# Side-chain changes in a nanobody designed against a ChsH2 zinc ribbon protein

The target is a ChsH2 rubredoxin-like zinc ribbon domain-containing protein from Mycobacteriales.

Target sequence: MRVAVHPRLYDPSFDDPLLAGTECRECGRVYFPPMGLGCENCGAAADKLTETRFTATGVVFAVADVAVPAQGGPFTIAEIVLDAGPLIRISVHPDSATVRIGDRVTGHWHRSRRQEAGADLVEPMAVLVSGETA

Starting nanobody, numbered sequentially along the chain: QVQLQESGGGLVQAGGSLRLSCAKSGRTYSILYEGWFRQAPGKEREFVAAINLIDDPPNYADSVKGRFTILRDKGMNTAYLQMNSLEPEDTAVYYCAAKHYTGPSTNVYKFWGQGTQVTVSS

Predicted complex (target, then binder):
């Protein structure tokens, strides 16, 4: 059974990771993390904001390498402009091919670096998607 | 960029049936929600049906409940609207629509087809 490292952000009910965010019903802008105050794009009030979910699928905007001196080797973070709209940051999945700016990626579950006793926590990590690049 | 193409419209007698198809192409991998809308001459476009591609329960407008069924062919990148017990009031151009995220079925959709005419005669 999957347990998300951030259960308010990641819905672990499905084999593909889903992100939890907010949609403005007036203009269609999508937020991640969730937004509760009102739509910054069109000025709609908070009662026009609804919960939404989407995959971590999109185009890589930026890539950064991160050293983890106490826990194995280095890892990579991707900034992704999602097809759903928001810009997010998630780690690159260790089984993925190298990810570069402009590549298409989607999210797969992977064991998180953040672990708690009695739970095997997961988070979405980016995997290169063949055939939809560029 | 997602492209949608409806087909299956036509002329049918009241009480008859039609099945509309919506074929998708482009960036379809992350599509999570598909809907059907219709527009009769001189009226605003109205919601007909929608399906969340990650949850089972489709949503229907009250005027079509029990008569229309939305279906999905996972392998064919195609959604269907089965329309039974058609009435003259169902005459409209029918549009399919899609978005990359879940939400209210009547809400704003980003991608739209060109439409297919359905005409129901007495």

All structures and binding outcomes here are computer predictions, and none has been measured in the lab.

Step 1. What happens when the binder's Ser30, in CDR1, changes to Pro? Prediction: binding weakens sharply. Ser30 rests against the target's Thr57 and Asp83 and hydrogen-bonds to Asp83, while the proline variant cannot be placed reliably on the target. Proline has no hydroxyl and restricts the backbone, and either could explain the loss. The starting design remains the current lead.

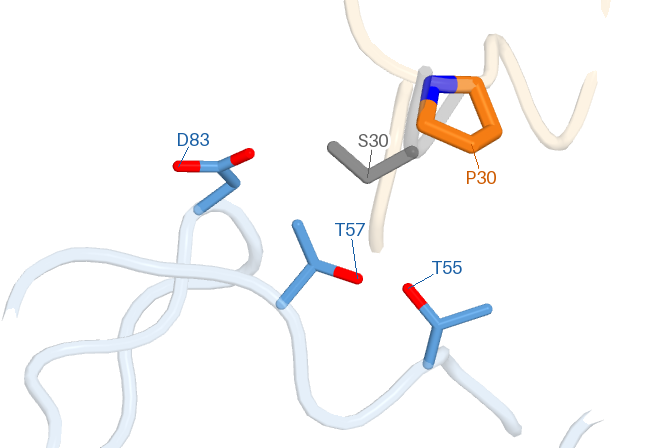
Ser30 to Pro, overlaid on the earlier pose, with the old side chain in gray, the new one in orange and target residues Thr55, Thr57 and Asp83 in blue. Only one of the repeated predictions is pictured each time, with dashes for its possible hydrogen bonds; the text goes by what most predictions agree on, which may be fewer bonds.

Step 2. How does Val108 to Gly, in CDR3, fare? Prediction: it strengthens binding greatly. Valine only grazes the target's Glu23 and Arg25, and glycine grazes Glu23, so local contacts explain little. The binder's Arg27 gains a salt bridge to target Glu132, and removing a branched side chain may let the loop settle more comfortably. This becomes the current lead.

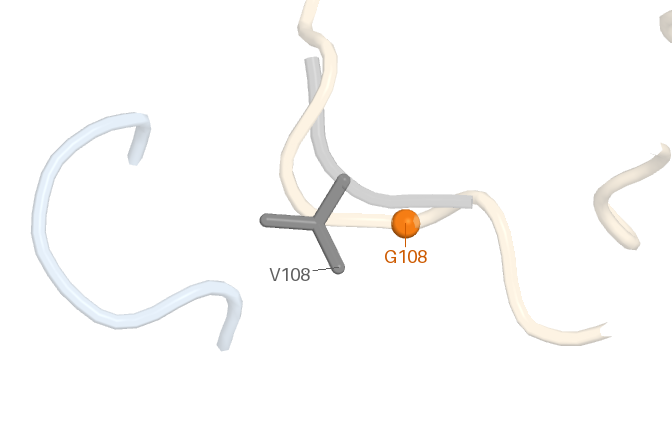
Val108 to Gly, with the old binder overlaid on the new pose and no target residue near enough to draw.

Step 3. What about Ile54 to Val in CDR2, with Tyr101 to Thr and Ser105 to Asn in CDR3? Prediction: the trio ranks higher. Val54 keeps the hydrophobic contact with target Phe14 and Leu18. Thr101 retains tyrosine's hydrogen bond to Glu23 and touches Thr52 instead of Ala84. Asn105 also keeps a bond to Glu23, while newly reaching Arg25 and bonding to the Cys24 backbone. The binder's Lys99 gains a salt bridge to Glu23, and its Arg27 loses the one to Glu132. No single substitution can take the credit, and all three carry forward.

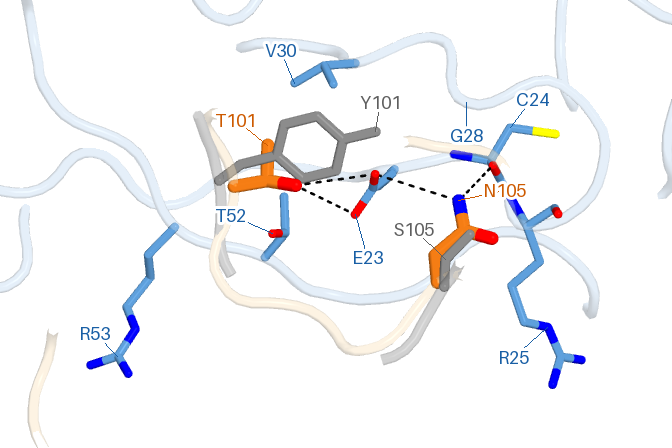
Tyr101 to Thr and Ser105 to Asn among target residues including Glu23, Cys24, Arg25, Val30 and Thr52.

Step 4. Does Asn107 to Lys, in CDR3, change anything? Prediction: it is tolerated, with no clear gain. Asparagine hydrogen-bonds to the target backbone at Arg25 and Glu26, whereas lysine simply leans on Glu26. The binder's Asn105 also loses its bond to Glu23, so these bonds appear dispensable. The current lead keeps Asn107.

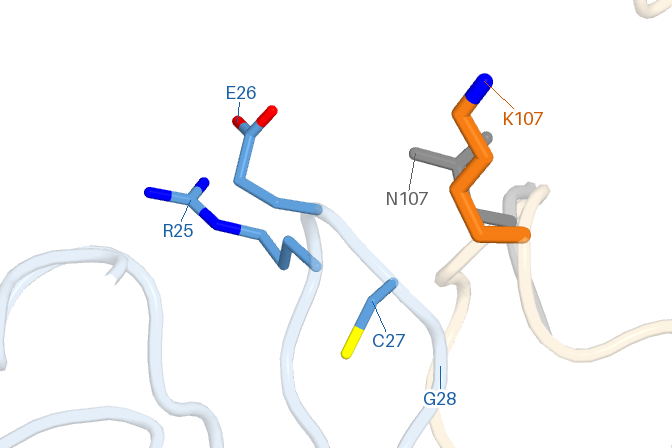
Asn107 to Lys beside target residues Arg25 through Gly28.

Step 5. What does Pro57 to Ser do in CDR2? Prediction: the variant is a better binder. Neither residue makes a lasting contact with the target, so the interface offers no explanation, though a more flexible loop might help. Ser57 joins the current lead.

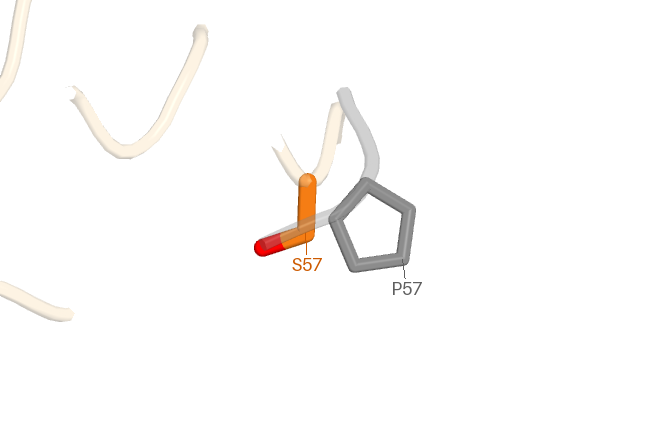
Pro57 to Ser, with no target residue within drawing range.

Step 6. How does Gly108 to Ser compare? Prediction: it ranks about level. Glycine brushes the target's Glu23 and Gly28, while serine packs against Glu23 and hydrogen-bonds to it. A small polar side chain seems to fit, but its extra bond brings no evident benefit. Gly108 stays.

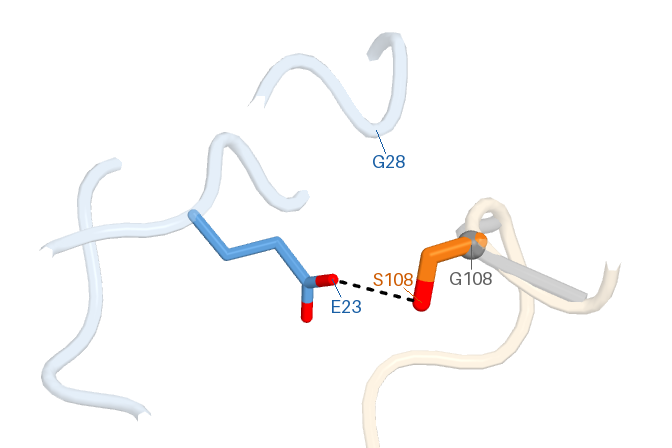
Gly108 to Ser near target Glu23 and Gly28.

Step 7. What follows from Gly26 to Ala and Tyr29 to Trp in CDR1, plus Thr101 to Ile? Prediction: binding weakens. Position 26 remains peripheral. Trp29 loses tyrosine's hydrogen bonds to target Asp16 and Thr133, contacting Thr55, Val129 and Glu132 instead. Ile101 still sits against Val30 and Phe54 but has no hydroxyl for Glu23. That lost polar partner may matter, although the CDR1 changes could too. None is kept.

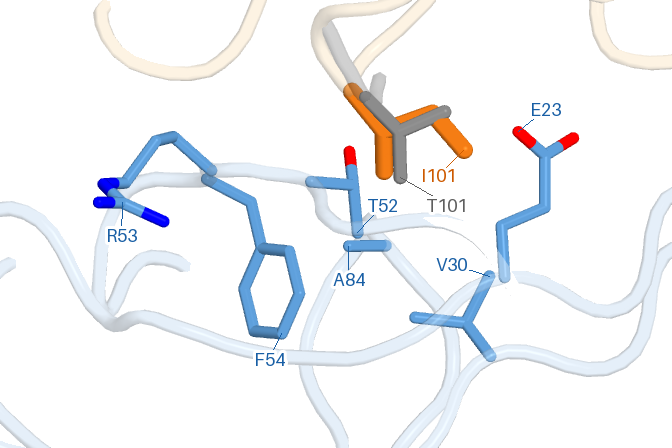
Thr101 to Ile among target residues including Glu23, Val30, Phe54 and Ala84.

Step 8. How does the binder respond to Gly26 to Tyr, with Thr102 to Gln and Lys110 to Asn in CDR3? Prediction: the combination is very damaging. Tyr26 hardly reaches the target. Gln102 preserves the backbone-mediated bonds to target Thr52 and Arg53 but lacks threonine's side-chain bond to the Arg53 backbone. The shorter Asn110 loses lysine's bond to the Asp83 backbone. The blame cannot be divided, and the current lead stands.

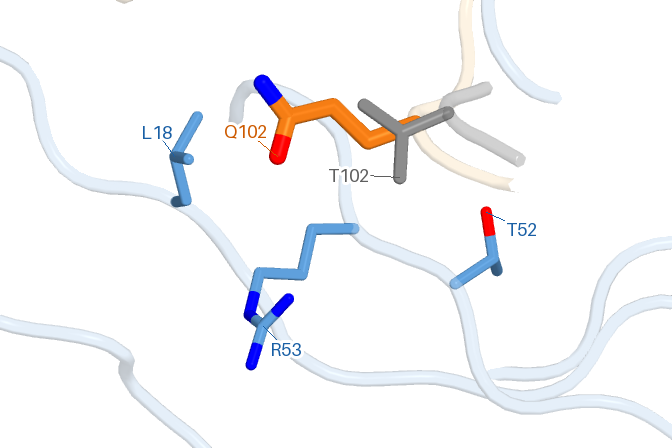
Thr102 to Gln beside target Leu18, Thr52 and Arg53.

Step 9. What if Gly26 to Ala comes with His100 to Leu and Gly108 to Arg in CDR3? Prediction: this is a much poorer binder. Ala26 stays at the fringe. Leu100 covers the target's Asp83 and Ala84 as histidine does, but its hydrocarbon side chain cannot bond to the Asp83 backbone. Arg108 rests on Gly28, adding bulk where small residues fare better. Either CDR3 change could be costly, and all three are dropped.

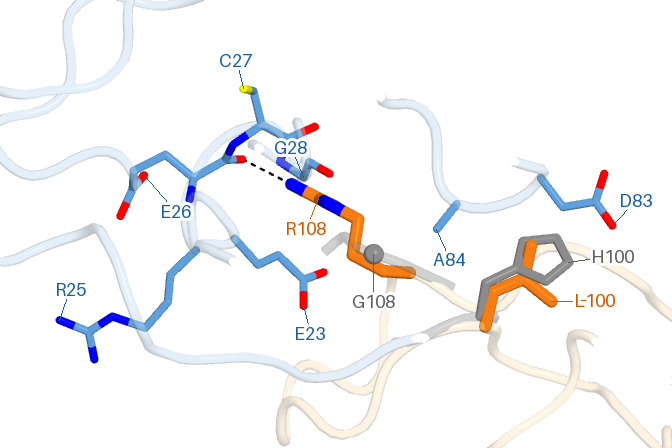
His100 to Leu and Gly108 to Arg, with target residues including Glu23, Gly28, Asp83 and Ala84.

Step 10. What comes of Thr28 to Val, Tyr29 to Asp and Leu32 to Phe, all in CDR1? Prediction: the design ranks far lower. Positions 28 and 29 lose their backbone pairing with target Thr133, and Asp29 gives up tyrosine's other contacts, only skimming Arg104. Leucine packs against Phe54 and Thr55, but Phe32 retains only Thr55. The loop seems to fit less well overall, and the current lead is unchanged.

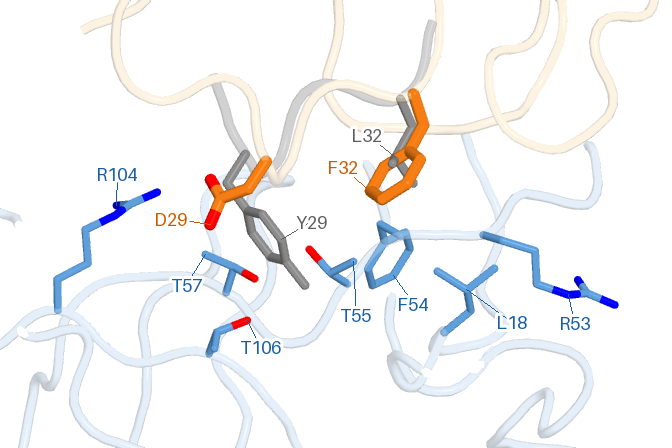
Tyr29 to Asp and Leu32 to Phe near target residues including Phe54, Thr55, Thr57 and Arg104.

Step 11. How does Asn107 to Lys behave now that the binder carries Ser57? Prediction: binding is essentially unchanged. Lysine again gives up asparagine's bonds to the target backbone, this time lying along Arg25, Glu26 and Cys27. Its positive charge yields no salt bridge with Glu26. Asn107 is retained.

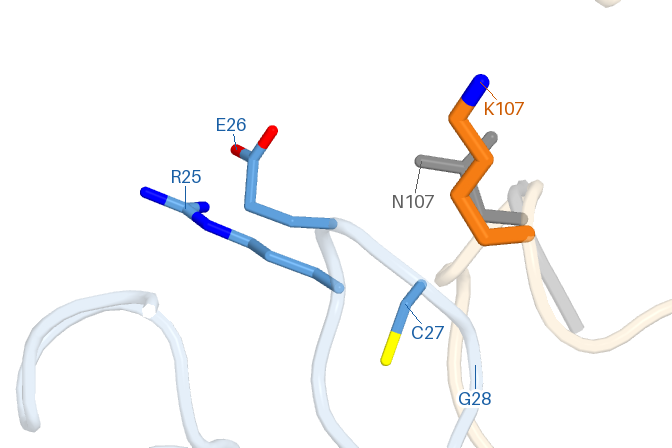
Asn107 to Lys alongside target Arg25, Glu26, Cys27 and Gly28.

Step 12. What is the effect of Tyr29 to Lys, with Lys99 to Arg and Asn107 to Leu in CDR3? Prediction: together they weaken binding. Lys29 holds on to target Thr106 alone, while Arg99 preserves the salt bridge to Glu23. Leu107 cannot make asparagine's hydrogen bonds and scarcely meets Arg25, and nearby Asn105 loses its bond to the target's Cys24 backbone. A hydrophobic residue may suit this polar loop poorly, but its effect is not isolated. The set is discarded.

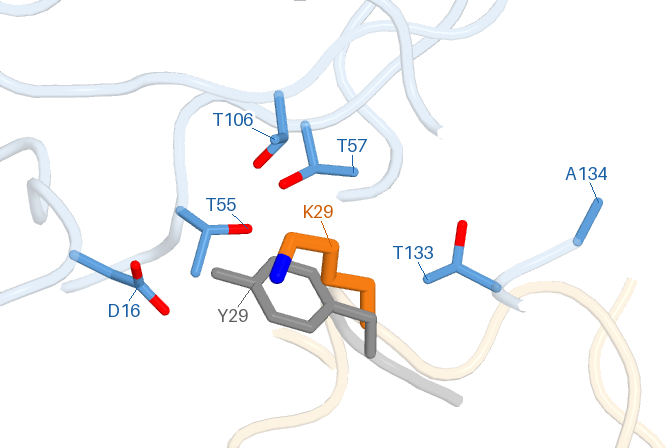
Tyr29 to Lys with target residues including Asp16, Thr57, Thr106 and Thr133.

Step 13. What does Thr102 to Trp do alone? Prediction: it is severely damaging. Tryptophan adds contacts with the target's Phe14 and Leu18 and keeps the backbone-mediated bonds to Thr52 and Arg53, but threonine's side-chain bond to the Arg53 backbone disappears. CDR1 also loses its bonds to Asp16 and Thr133. The large ring may shift the binder, offsetting any added hydrophobic contact. Thr102 stays.

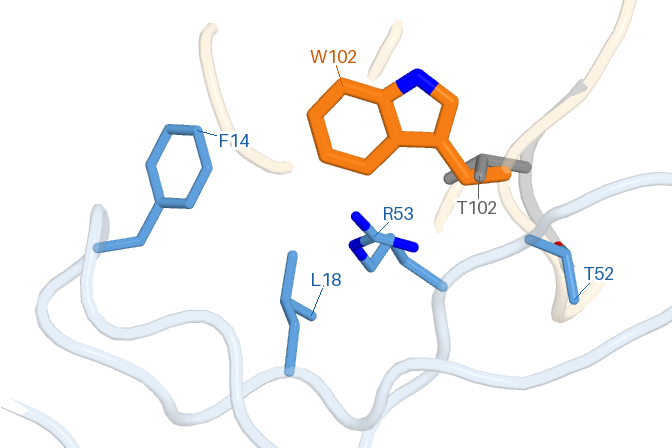
Thr102 to Trp among target Phe14, Leu18, Thr52 and Arg53.

Step 14. And Tyr29 to Phe by itself? Prediction: it ranks about the same. Phenylalanine keeps the backbone pairing with target Thr133 and touches Asp16 without hydrogen-bonding to it, while the packing against Thr57 and Thr106 fades. Tyrosine's hydroxyl therefore seems to contribute little. The current lead keeps Tyr29.

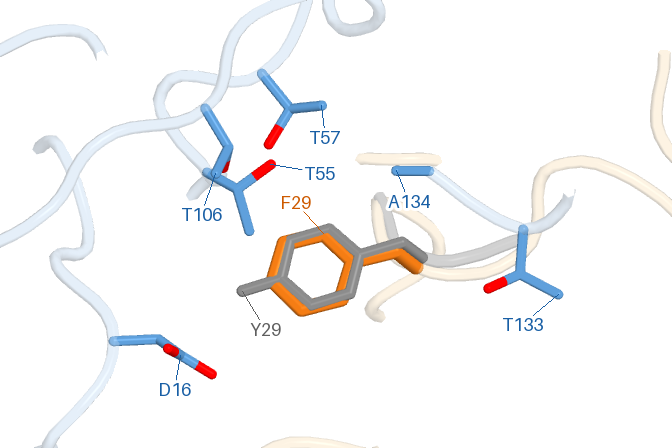
Tyr29 to Phe near target residues including Asp16, Thr57, Thr106 and Thr133.

Step 15. How do Tyr29 to Ser and Tyr33 to Arg in CDR1 combine with Asn107 to Lys? Prediction: the set is tolerated, without improvement. Ser29 only brushes target Thr55 and Thr57, and CDR1's backbone pairing with Thr133 goes. Position 33 has no stable contact either way, and Lys107 leans on Glu26. The binder's Gly103 gains a bond to Thr52. Unless other changes compensate, neither the ring at 29 nor the Thr133 pairing is essential. Nothing is carried forward.

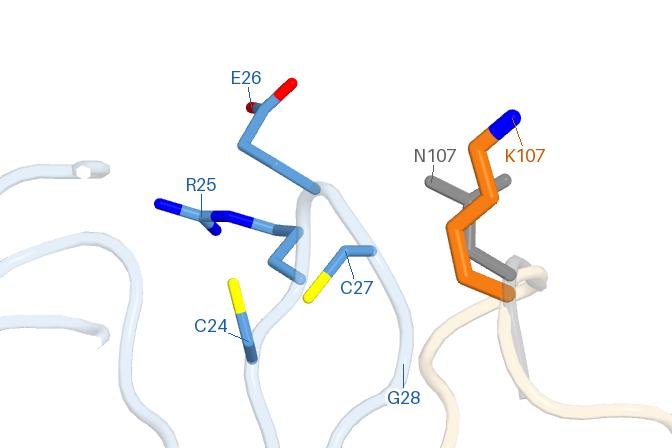
Asn107 to Lys next to target residues Cys24 through Gly28.

Step 16. What about Tyr29 to Phe with Thr102 to Asp and Asn105 to Pro? Prediction: the result is a poorer binder. Phe29 touches only target Thr106. Asp102 gains a salt bridge to Arg53 but loses the bond to Thr52. Pro105 abandons asparagine's contacts with Glu23, Cys24 and Arg25, and the binder's Lys99 loses its salt bridge to Glu23. Since Phe29 is tolerated alone, the CDR3 changes are the likelier cause. The current lead holds.

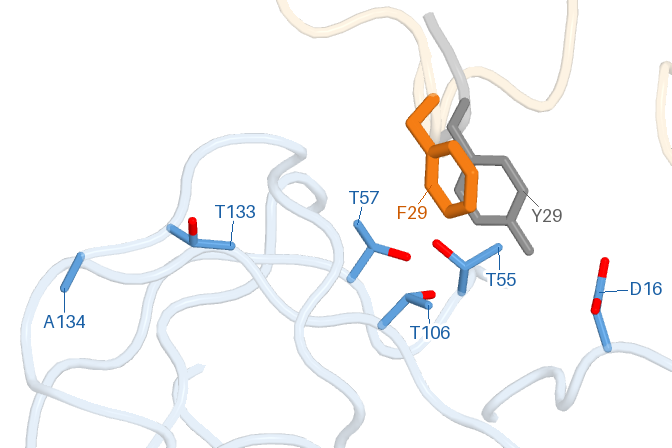
Tyr29 to Phe amid target residues including Asp16, Thr55, Thr106 and Thr133.

Step 17. How does His100 to Arg fare alone? Prediction: it weakens binding substantially. Arginine still packs against the target's Asp83 and Ala84, trading histidine's hydrogen bond to the Asp83 backbone for a salt bridge with its side chain. Leu100 also lacks that backbone bond, which suggests that histidine's shape and bonding geometry matter more than opposite charge. His100 remains.

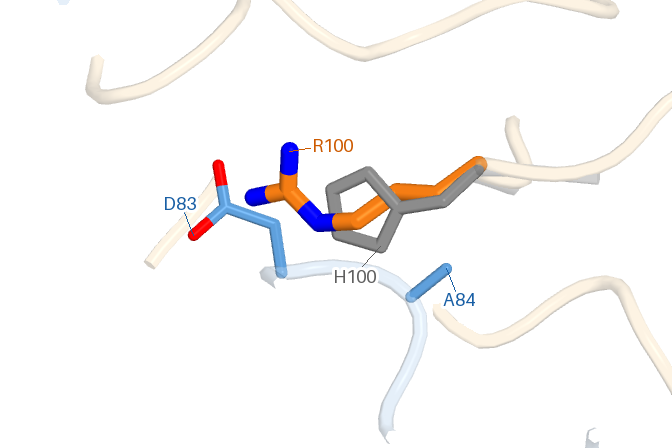
His100 to Arg beside target Asp83 and Ala84.

The best design overall comes from step 5 and carries Ile54 to Val, Pro57 to Ser, Tyr101 to Thr, Ser105 to Asn and Val108 to Gly. It is a much better predicted binder than the starting nanobody, with a confidently modelled interface.

Final sequence: QVQLQESGGGLVQAGGSLRLSCAKSGRTYSILYEGWFRQAPGKEREFVAAINLVDDSPNYADSVKGRFTILRDKGMNTAYLQMNSLEPEDTAVYYCAAKHTTGPNTNGYKFWGQGTQVTVSS

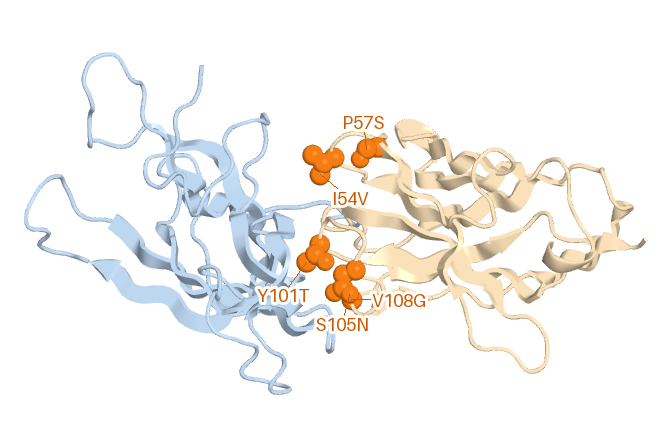
The whole final complex, with the target in pale blue, the binder in pale orange and side chains that differ from the start as orange spheres.

What does this target want from a binder? The predictions favor a CDR3 with compact, polar side chains. The binder's His100 at target Asp83 and Ala84, and its Thr102 along the Thr52–Arg53 strand, have the clearest support, since a single substitution at either is very costly. Around target Glu23, the models favor a positive charge at binder position 99 and hydrogen-bonding residues at 101 and 105, though that evidence comes from combined changes. Position 108 does best with glycine or serine.

Outside CDR3, the favored design places Ser30 against target Asp83, Leu32 against Phe54 and Val54 against Phe14 and Leu18, and prefers serine to proline at binder position 57. Position 29 accepts Phe and, in one combination, Ser, while 107 accepts Lys. The predictions argue against proline at 30, arginine at 100, tryptophan at 102 and valine at 108. They also caution that a new salt bridge or extra hydrophobic contact can fail to pay when it displaces a hydrogen bond to the target's backbone.